Scientist: The target is UDP-glucose 4-epimerase: MSDTTETAALESTPTIEGEEKSRVAMTQAAIDLLADLVDKHGQLMFHQSGGCCDGSSPMCFPEGDFLTSEADVLLGHFDLPIDDAEKAGLDFWMSTEQFEYWKHTHLTIDVVPGRGSGFSVESPTGNRFIIRSTLMDVG

The starting minibinder is: DEEELEKYKNKFIDYFAKRYDISDEEIEKLRNNKKANKLLKKFIKRFIDFGEEDDEDELERGAYPLYRILLKLR

Predicted starting complex, target first:
């Protein structure tokens, strides 16, 4: 069912120098799931890596469980609408290799039923994060 | 049982070492780093809990974050 959960409910703050448009957003379903996960795991992060053999879903980790480097692009920053400001921040990272693939697209993080990777914190909930994409007019 | 747990732990570590050409000395560095060892135990436990012994995609999903920590320790 195409529904309100496919519509972006929160756009990220742009993080790439010189860019003013959001490259990544999330649906209300993603916000709701992330709020629950923050309660269990603390502050979270996303990473989309070519090193993940299933490239259809970004990995969600507790902040600090994936160490980023110059091999990664910070695609956007979110402040989740939750009461605990210290845990509300959420960065979406992408490897430079993946960025070359996705650089002309706007991404929306959504949630679907199904079991994702056991290393991604949402897996025990019976849901998985996915990326929906559209072409983006980056100039 | 404890033999099955040790089997899964060894499989994950063997995959990690082979995939990224990691020496036994470097594995020991990870075990001696408090943050890295905590993450290693967390990922081994998740691998055991999901019971996907021959799933190389899932092994890679656990191994890659540890490799990123190892690069920082080098």
């Amino acid at each position: 069912m195409s529904d309100t959960t496919e519509t972006a409910a929160l756009e990220s703050t742009p993080t790439i120098e010189g860019e003013e448009k959001s490259r990544v957003a999330m649906t209300q379903a993603a916000i709701d799931l992330l709020a629950d996960l923050v309660d269990k795991h603390g502050q979270l992060m996303f990473h989309q890596s070519g090193g993940c053999c299933d490239g259809s879903s970004p990995m969600c980790f507790p902040e600090g469980d994936f160490l980023t480097s110059e091999a990664d692009v910070l695609l956007g920053h979110f402040d989740l609408p939750i009461d605990d400001a210290e845990k509300a921040g959420l960065d979406f990272w992408m490897s430079t290799e993946q960025f070359e693939y996705w650089k002309h697209t706007h991404l929306t993080i959504d949630v679907v039923p199904g079991r994702g990777s056991g290393f991604s914190v949402e897996s025990p909930t019976g849901n998985r994060f996915i990326i929906r994409s559209t072409l983006m007019d980056v100039g | 049982d404890e033999e099955e747990l040790e089997k899964y732990k060894n499989k994950f570590i063997d995959y990690f070492a082979k995939r990224y050409d990691i020496s036994d000395e470097e594995i020991e560095k990870l075990r001696n780093n408090k943050k890295a060892n905590k993450l290693l135990k967390k990922f081994i436990k998740r691998f055991i809990d999901f019971g996907e012994e021959d799933d190389e995609d899932e092994l890679e999903r656990g191994a890659y974050p540890l490799y990123r920590i190892l690069l920082k320790l080098r």

Colleague: All structures and binding changes here come from a model's assessment of each variant's interface, not from measurement.

Scientist: What do L39Y, R46S and E60I do? In binder helix 3, L39 packs against target D65 and R46 against target G118 and F119. E60, in helix 4, grazes target G51.

Colleague: Predicted binding is reduced, with no reliable pose. Serine may be too short to replace R46's packing and its hydrogen bond to the F119 backbone.

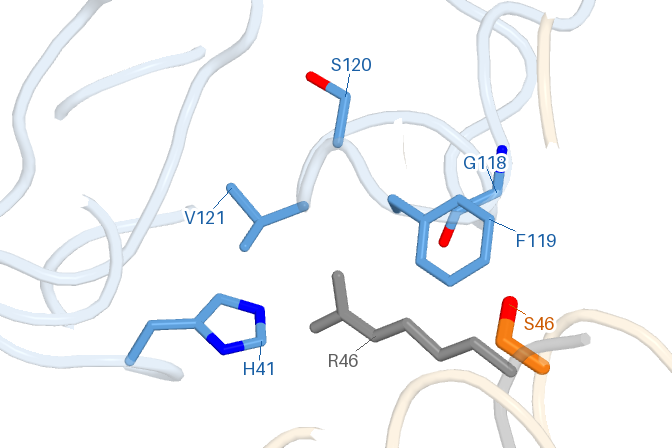
R46S overlaid on the earlier pose near target G118 and F119, with the old side chain gray, the new orange and target residues blue. Here and below, any dashes link polar atoms that lie close in one sampled model; the description keeps to bonds found in a majority of the models.

Scientist: Next, F47V and G62V? Binder F47 rests on target F119, which G62 only brushes.

Colleague: Predicted affinity falls, and the placement is uncertain. Valine could leave a gap at 47 or crowd position 62.

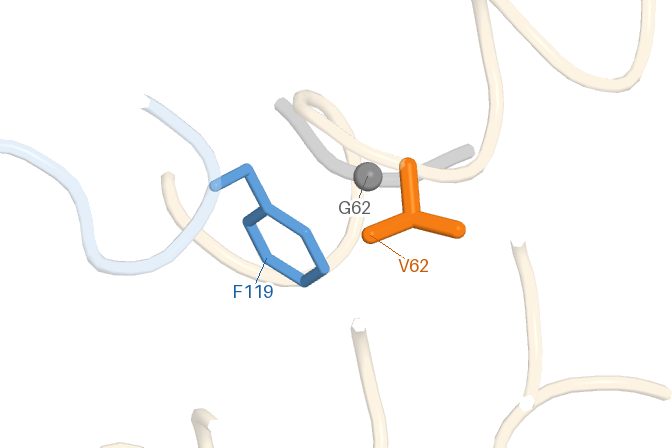
G62V overlaid on the earlier pose beside target F119.

Scientist: How about F50Y, R68E and K72R? Binder F50 contacts target R115 and G118. R68 touches target F66 and S69 and salt-bridges to D72, while K72 meets target L67 and T68.

Colleague: They are predicted to impair binding. No dependable pose emerges, but glutamate might be repelled by target D72.

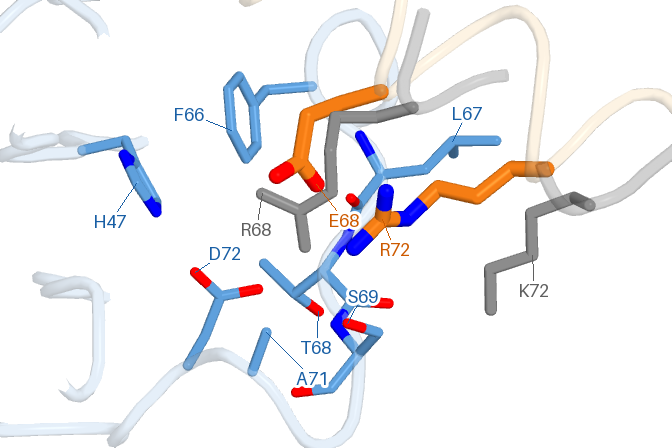
R68E and K72R overlaid on the earlier pose near target L67, T68 and D72.

Scientist: And F50L, E60H and R68N, at the binder positions facing target R115, G51 and D72, respectively?

Colleague: This step is expected to reduce affinity, leaving the docking unclear. Asparagine cannot form the salt bridge, though either other change could contribute.

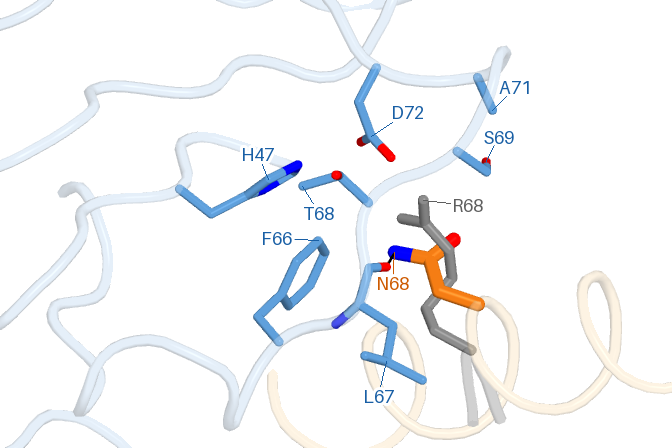
R68N near target F66, S69 and D72.

Scientist: What of F47I, E58T and I69M? Binder F47 and E58 both touch target F119, E58 hydrogen-bonds to target S117 and the G118 backbone, and I69 contacts target L67.

Colleague: Predicted binding weakens, without a trustworthy pose. Threonine may not reach E58's partners, and isoleucine lacks F47's broad ring.

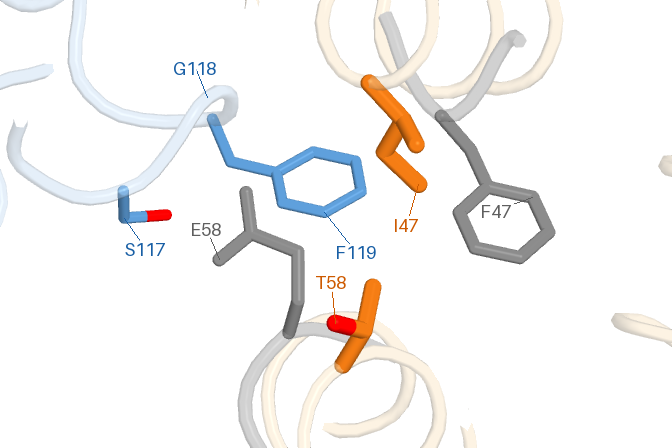
E58T and F47I overlaid on the earlier pose by target S117, G118 and F119.

Scientist: Suppose Y64K accompanies R68W? Both original binder residues lean on target F66, and Y64 also on target S49.

Colleague: Affinity is predicted to fall. The geometry is unresolved, but losing the tyrosine ring or the charge at 68 could be responsible.

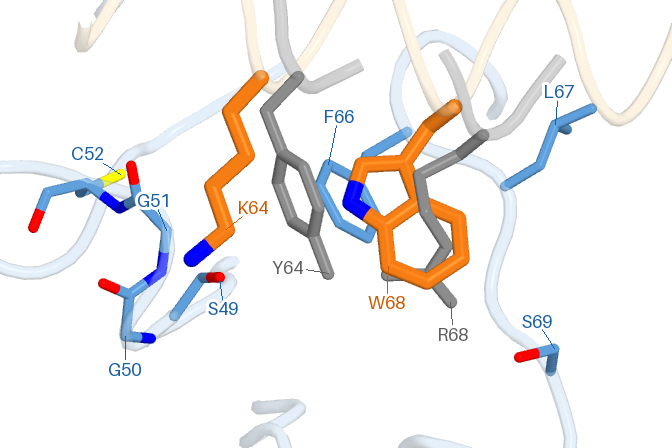
R68W and Y64K overlaid on the earlier pose near target S49, F66 and S69.

Scientist: What about D57E, E60D and R68E? Binder D57 touches target C53, E60 skims target G51, and R68 pairs with target D72.

Colleague: Predicted binding is reduced, with no convincing arrangement. Two changes keep their charge, so I suspect the reversal at 68.

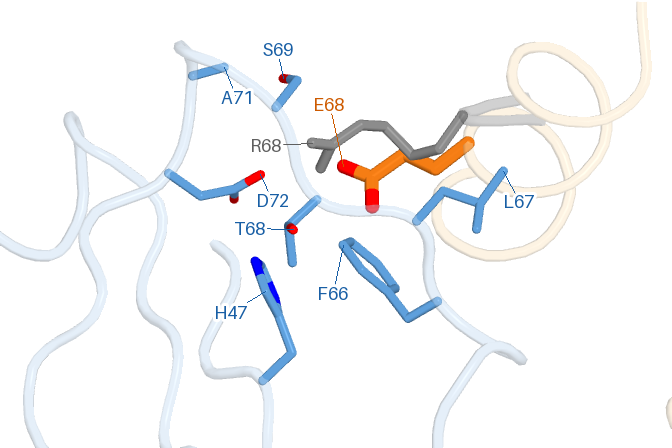
R68E overlaid on the earlier pose near target F66 and D72.

Scientist: And L39K with I69V? Those binder residues pack against target D65 and L67, respectively.

Colleague: The pair is expected to lower affinity. Both reduce hydrophobic character, which may matter, but the pose is too uncertain to tell.

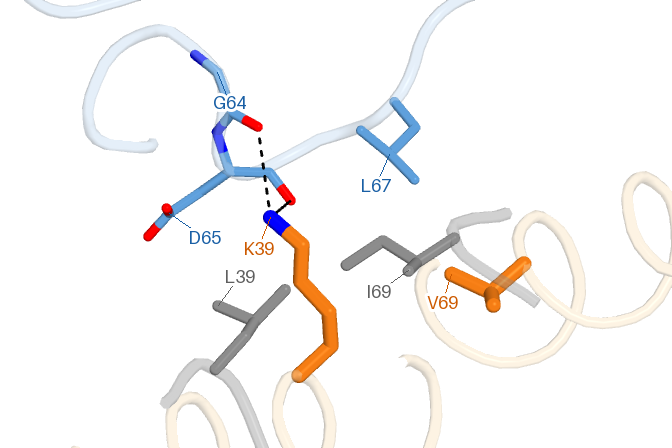
L39K and I69V near target G64, D65 and L67.

Scientist: How do K35L and K42A fare? In binder helix 3, K35 hydrogen-bonds to the target G64 backbone and K42 salt-bridges to target D65.

Colleague: Predicted affinity drops, and no pose is credible. Neither new side chain can make those polar links, a plausible cause. The starting design remains the current lead.

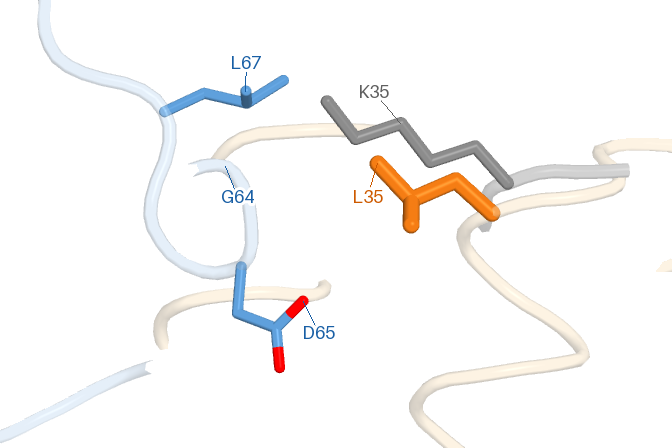
K35L overlaid on the earlier pose near target G64 and D65.

Scientist: What about E52G and P65I? Binder E52 sits in a loop without lasting target contact, and P65, in helix 4, packs against target F61 and F66.

Colleague: Predicted binding is greatly improved, making this the current lead. I65 keeps both contacts and adds target F119, while binder L39 gains target L67. Isoleucine probably fills this aromatic patch better, and removing proline may steady the helix. G52 has no steady contact but could contribute through the loop's shape.

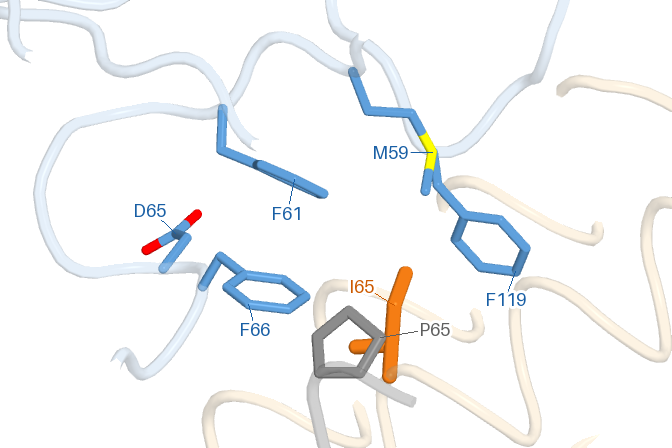
P65I among target F61, F66 and F119.

Scientist: From there, F43L and R68Y? Binder F43 now touches target F61, D65 and F119, and R68 meets target F66 and D72.

Colleague: Predicted affinity falls sharply. Y68 adds target H47 and S95 and hydrogen-bonds to A71 and D72, but the salt bridge is gone. L43 retains only target F119, and binder Y64 leaves target F66. The new contacts apparently cannot offset the losses.

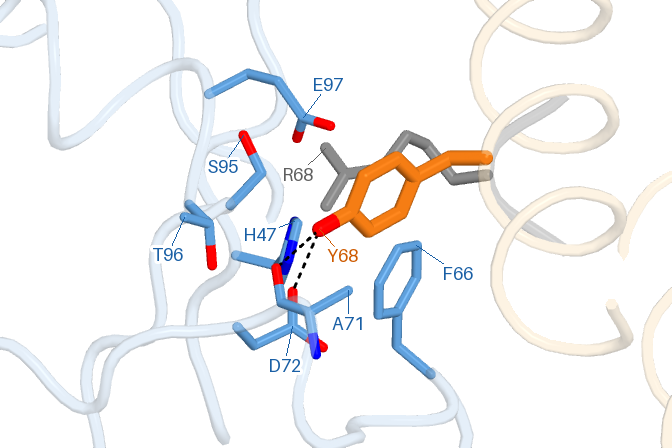
R68Y near target H47, D72 and S95, with the old binder overlaid on the new pose.

Scientist: And F43Y, R46I and E58G? All three original binder residues touch target F119, and R46 and E58 hydrogen-bond to its loop.

Colleague: They are predicted to impair binding severely, and the pose becomes unreliable. Removing hydrogen-bonding side chains at both 46 and 58 may release that loop.

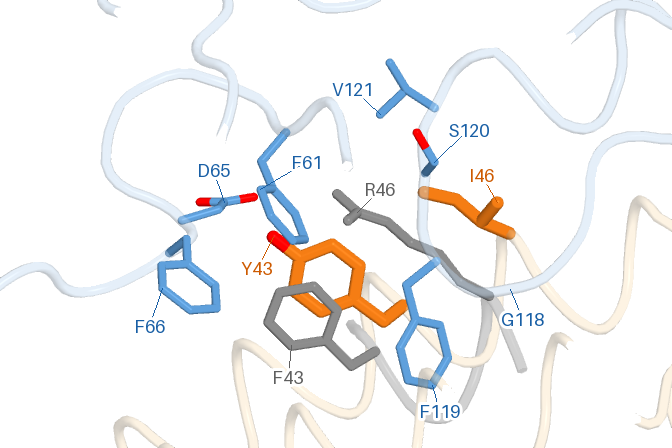
F43Y and R46I near target F61, D65 and F119.

Scientist: What happens with F50Y, R68K and K72N? Binder F50 lies against target R115, S117 and G118, R68 against target F66 and D72, and K72 against target L67 and T68.

Colleague: This step is expected to enhance affinity greatly and becomes the current lead. Y50 shifts to target G118, V121 and P124. K68 keeps the salt bridge and hydrogen-bonds to target S69, while N72 preserves the old contacts. Binder R46 trades target F119 for P62.

F50Y earlier accompanied R68E in a variant with lower predicted affinity, so keeping a positive charge near target D72 may matter. No change is isolated, though.

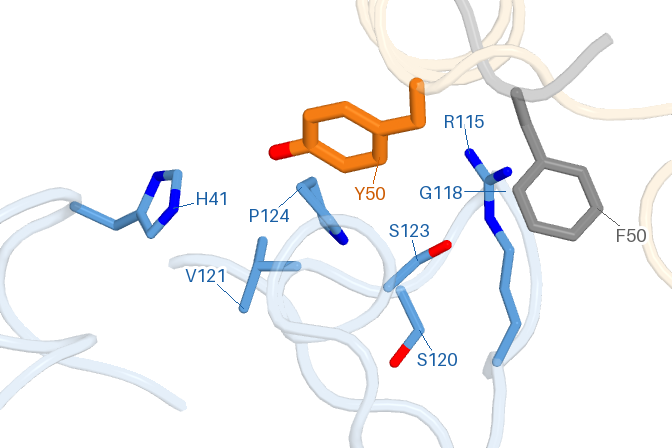
F50Y near target G118, V121 and P124.

Scientist: Then R61V and I69R, both in binder helix 4? R61 packs against target M59, S117 and F119, and I69 just grazes target L67.

Colleague: Predicted binding is greatly reduced. V61 swaps target S117 for C53, and R69 hydrogen-bonds to the target G64 backbone. Binder L39 loses target L67, and Y50 loses target V121. A short residue at 61 or a long, charged one at 69 may unsettle the fit.

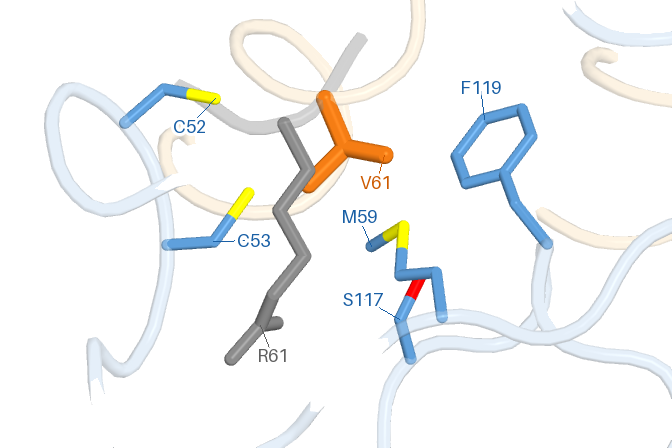
R61V near target C53, M59 and F119.

Scientist: How about F43N, R61K and N72Q? Binder F43 contacts target F61, D65 and F119, R61 spans target M59, S117 and F119, and N72 meets target L67 and T68.

Colleague: Predicted binding is essentially unchanged, so the current lead stays. K61 and Q72 keep the same partners. N43 retains target F119 and hydrogen-bonds to the D65 backbone, while binder Y50 gains a bond to target H41. These may compensate for the missing ring.

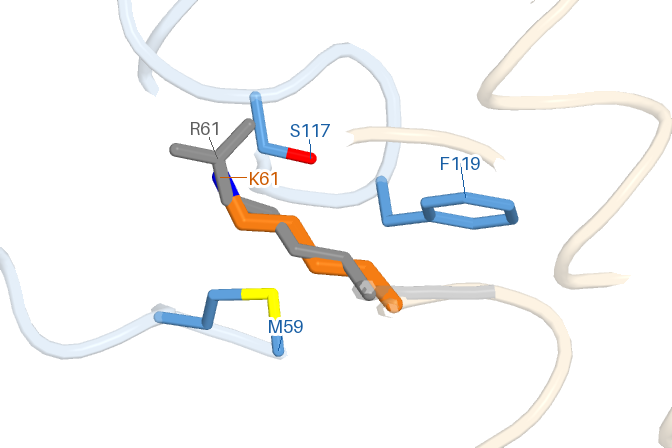
R61K beside target M59, S117 and F119.

Scientist: And F43L with N72H, again replacing the binder's ring by target F61 and its amide by target T68?

Colleague: Predicted affinity falls. H72 keeps the old contacts, but L43 touches only target F119, and binder Y50 slips off target V121. Leucine offers neither phenylalanine's breadth nor asparagine's hydrogen bond, which may explain it, although H72 isn't ruled out.

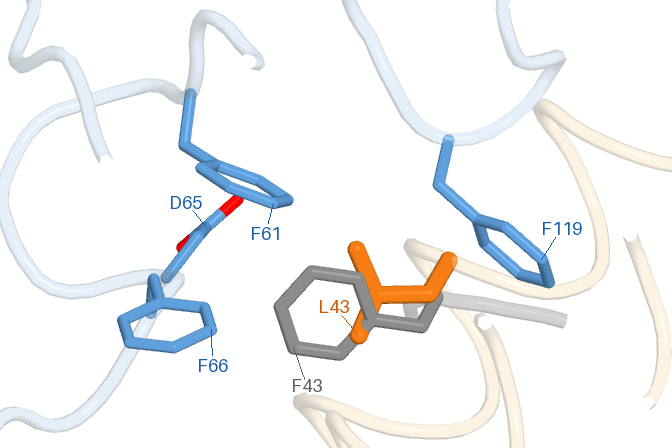
F43L near target F61, D65 and F119.

Scientist: Which design is best overall?

Colleague: The one carrying F50Y, E52G, P65I, R68K and K72N, with a confidently modelled interface and much stronger predicted binding than the start: DEEELEKYKNKFIDYFAKRYDISDEEIEKLRNNKKANKLLKKFIKRFIDYGGEDDEDELERGAYILYKILLNLR

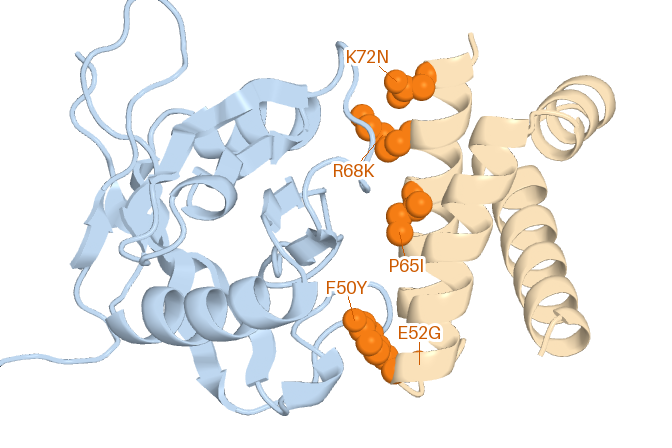
The final complex, with the target pale blue, the binder pale orange and side chains that differ from the start as orange spheres.

Scientist: So what does this target want from a binder?

Colleague: The predictions favor hydrophobic cover for target F61, F66 and F119, supplied by binder F43, F47, Y64 and I65, with Y50 reaching target V121 and P124. Around that, they favor binder K42 and R46 by target D65, a positive residue at 68 by target D72, and E58 hydrogen-bonding to target S117 and G118. Binder 61 seems to suit arginine or lysine, and 72 an amide that bonds to the target T68 backbone.

They disfavor variants with acidic or neutral residues at binder 68, leucine at 43, smaller residues at 47 or 58, or proline at 65. Every change came with others, so these preferences remain inferences.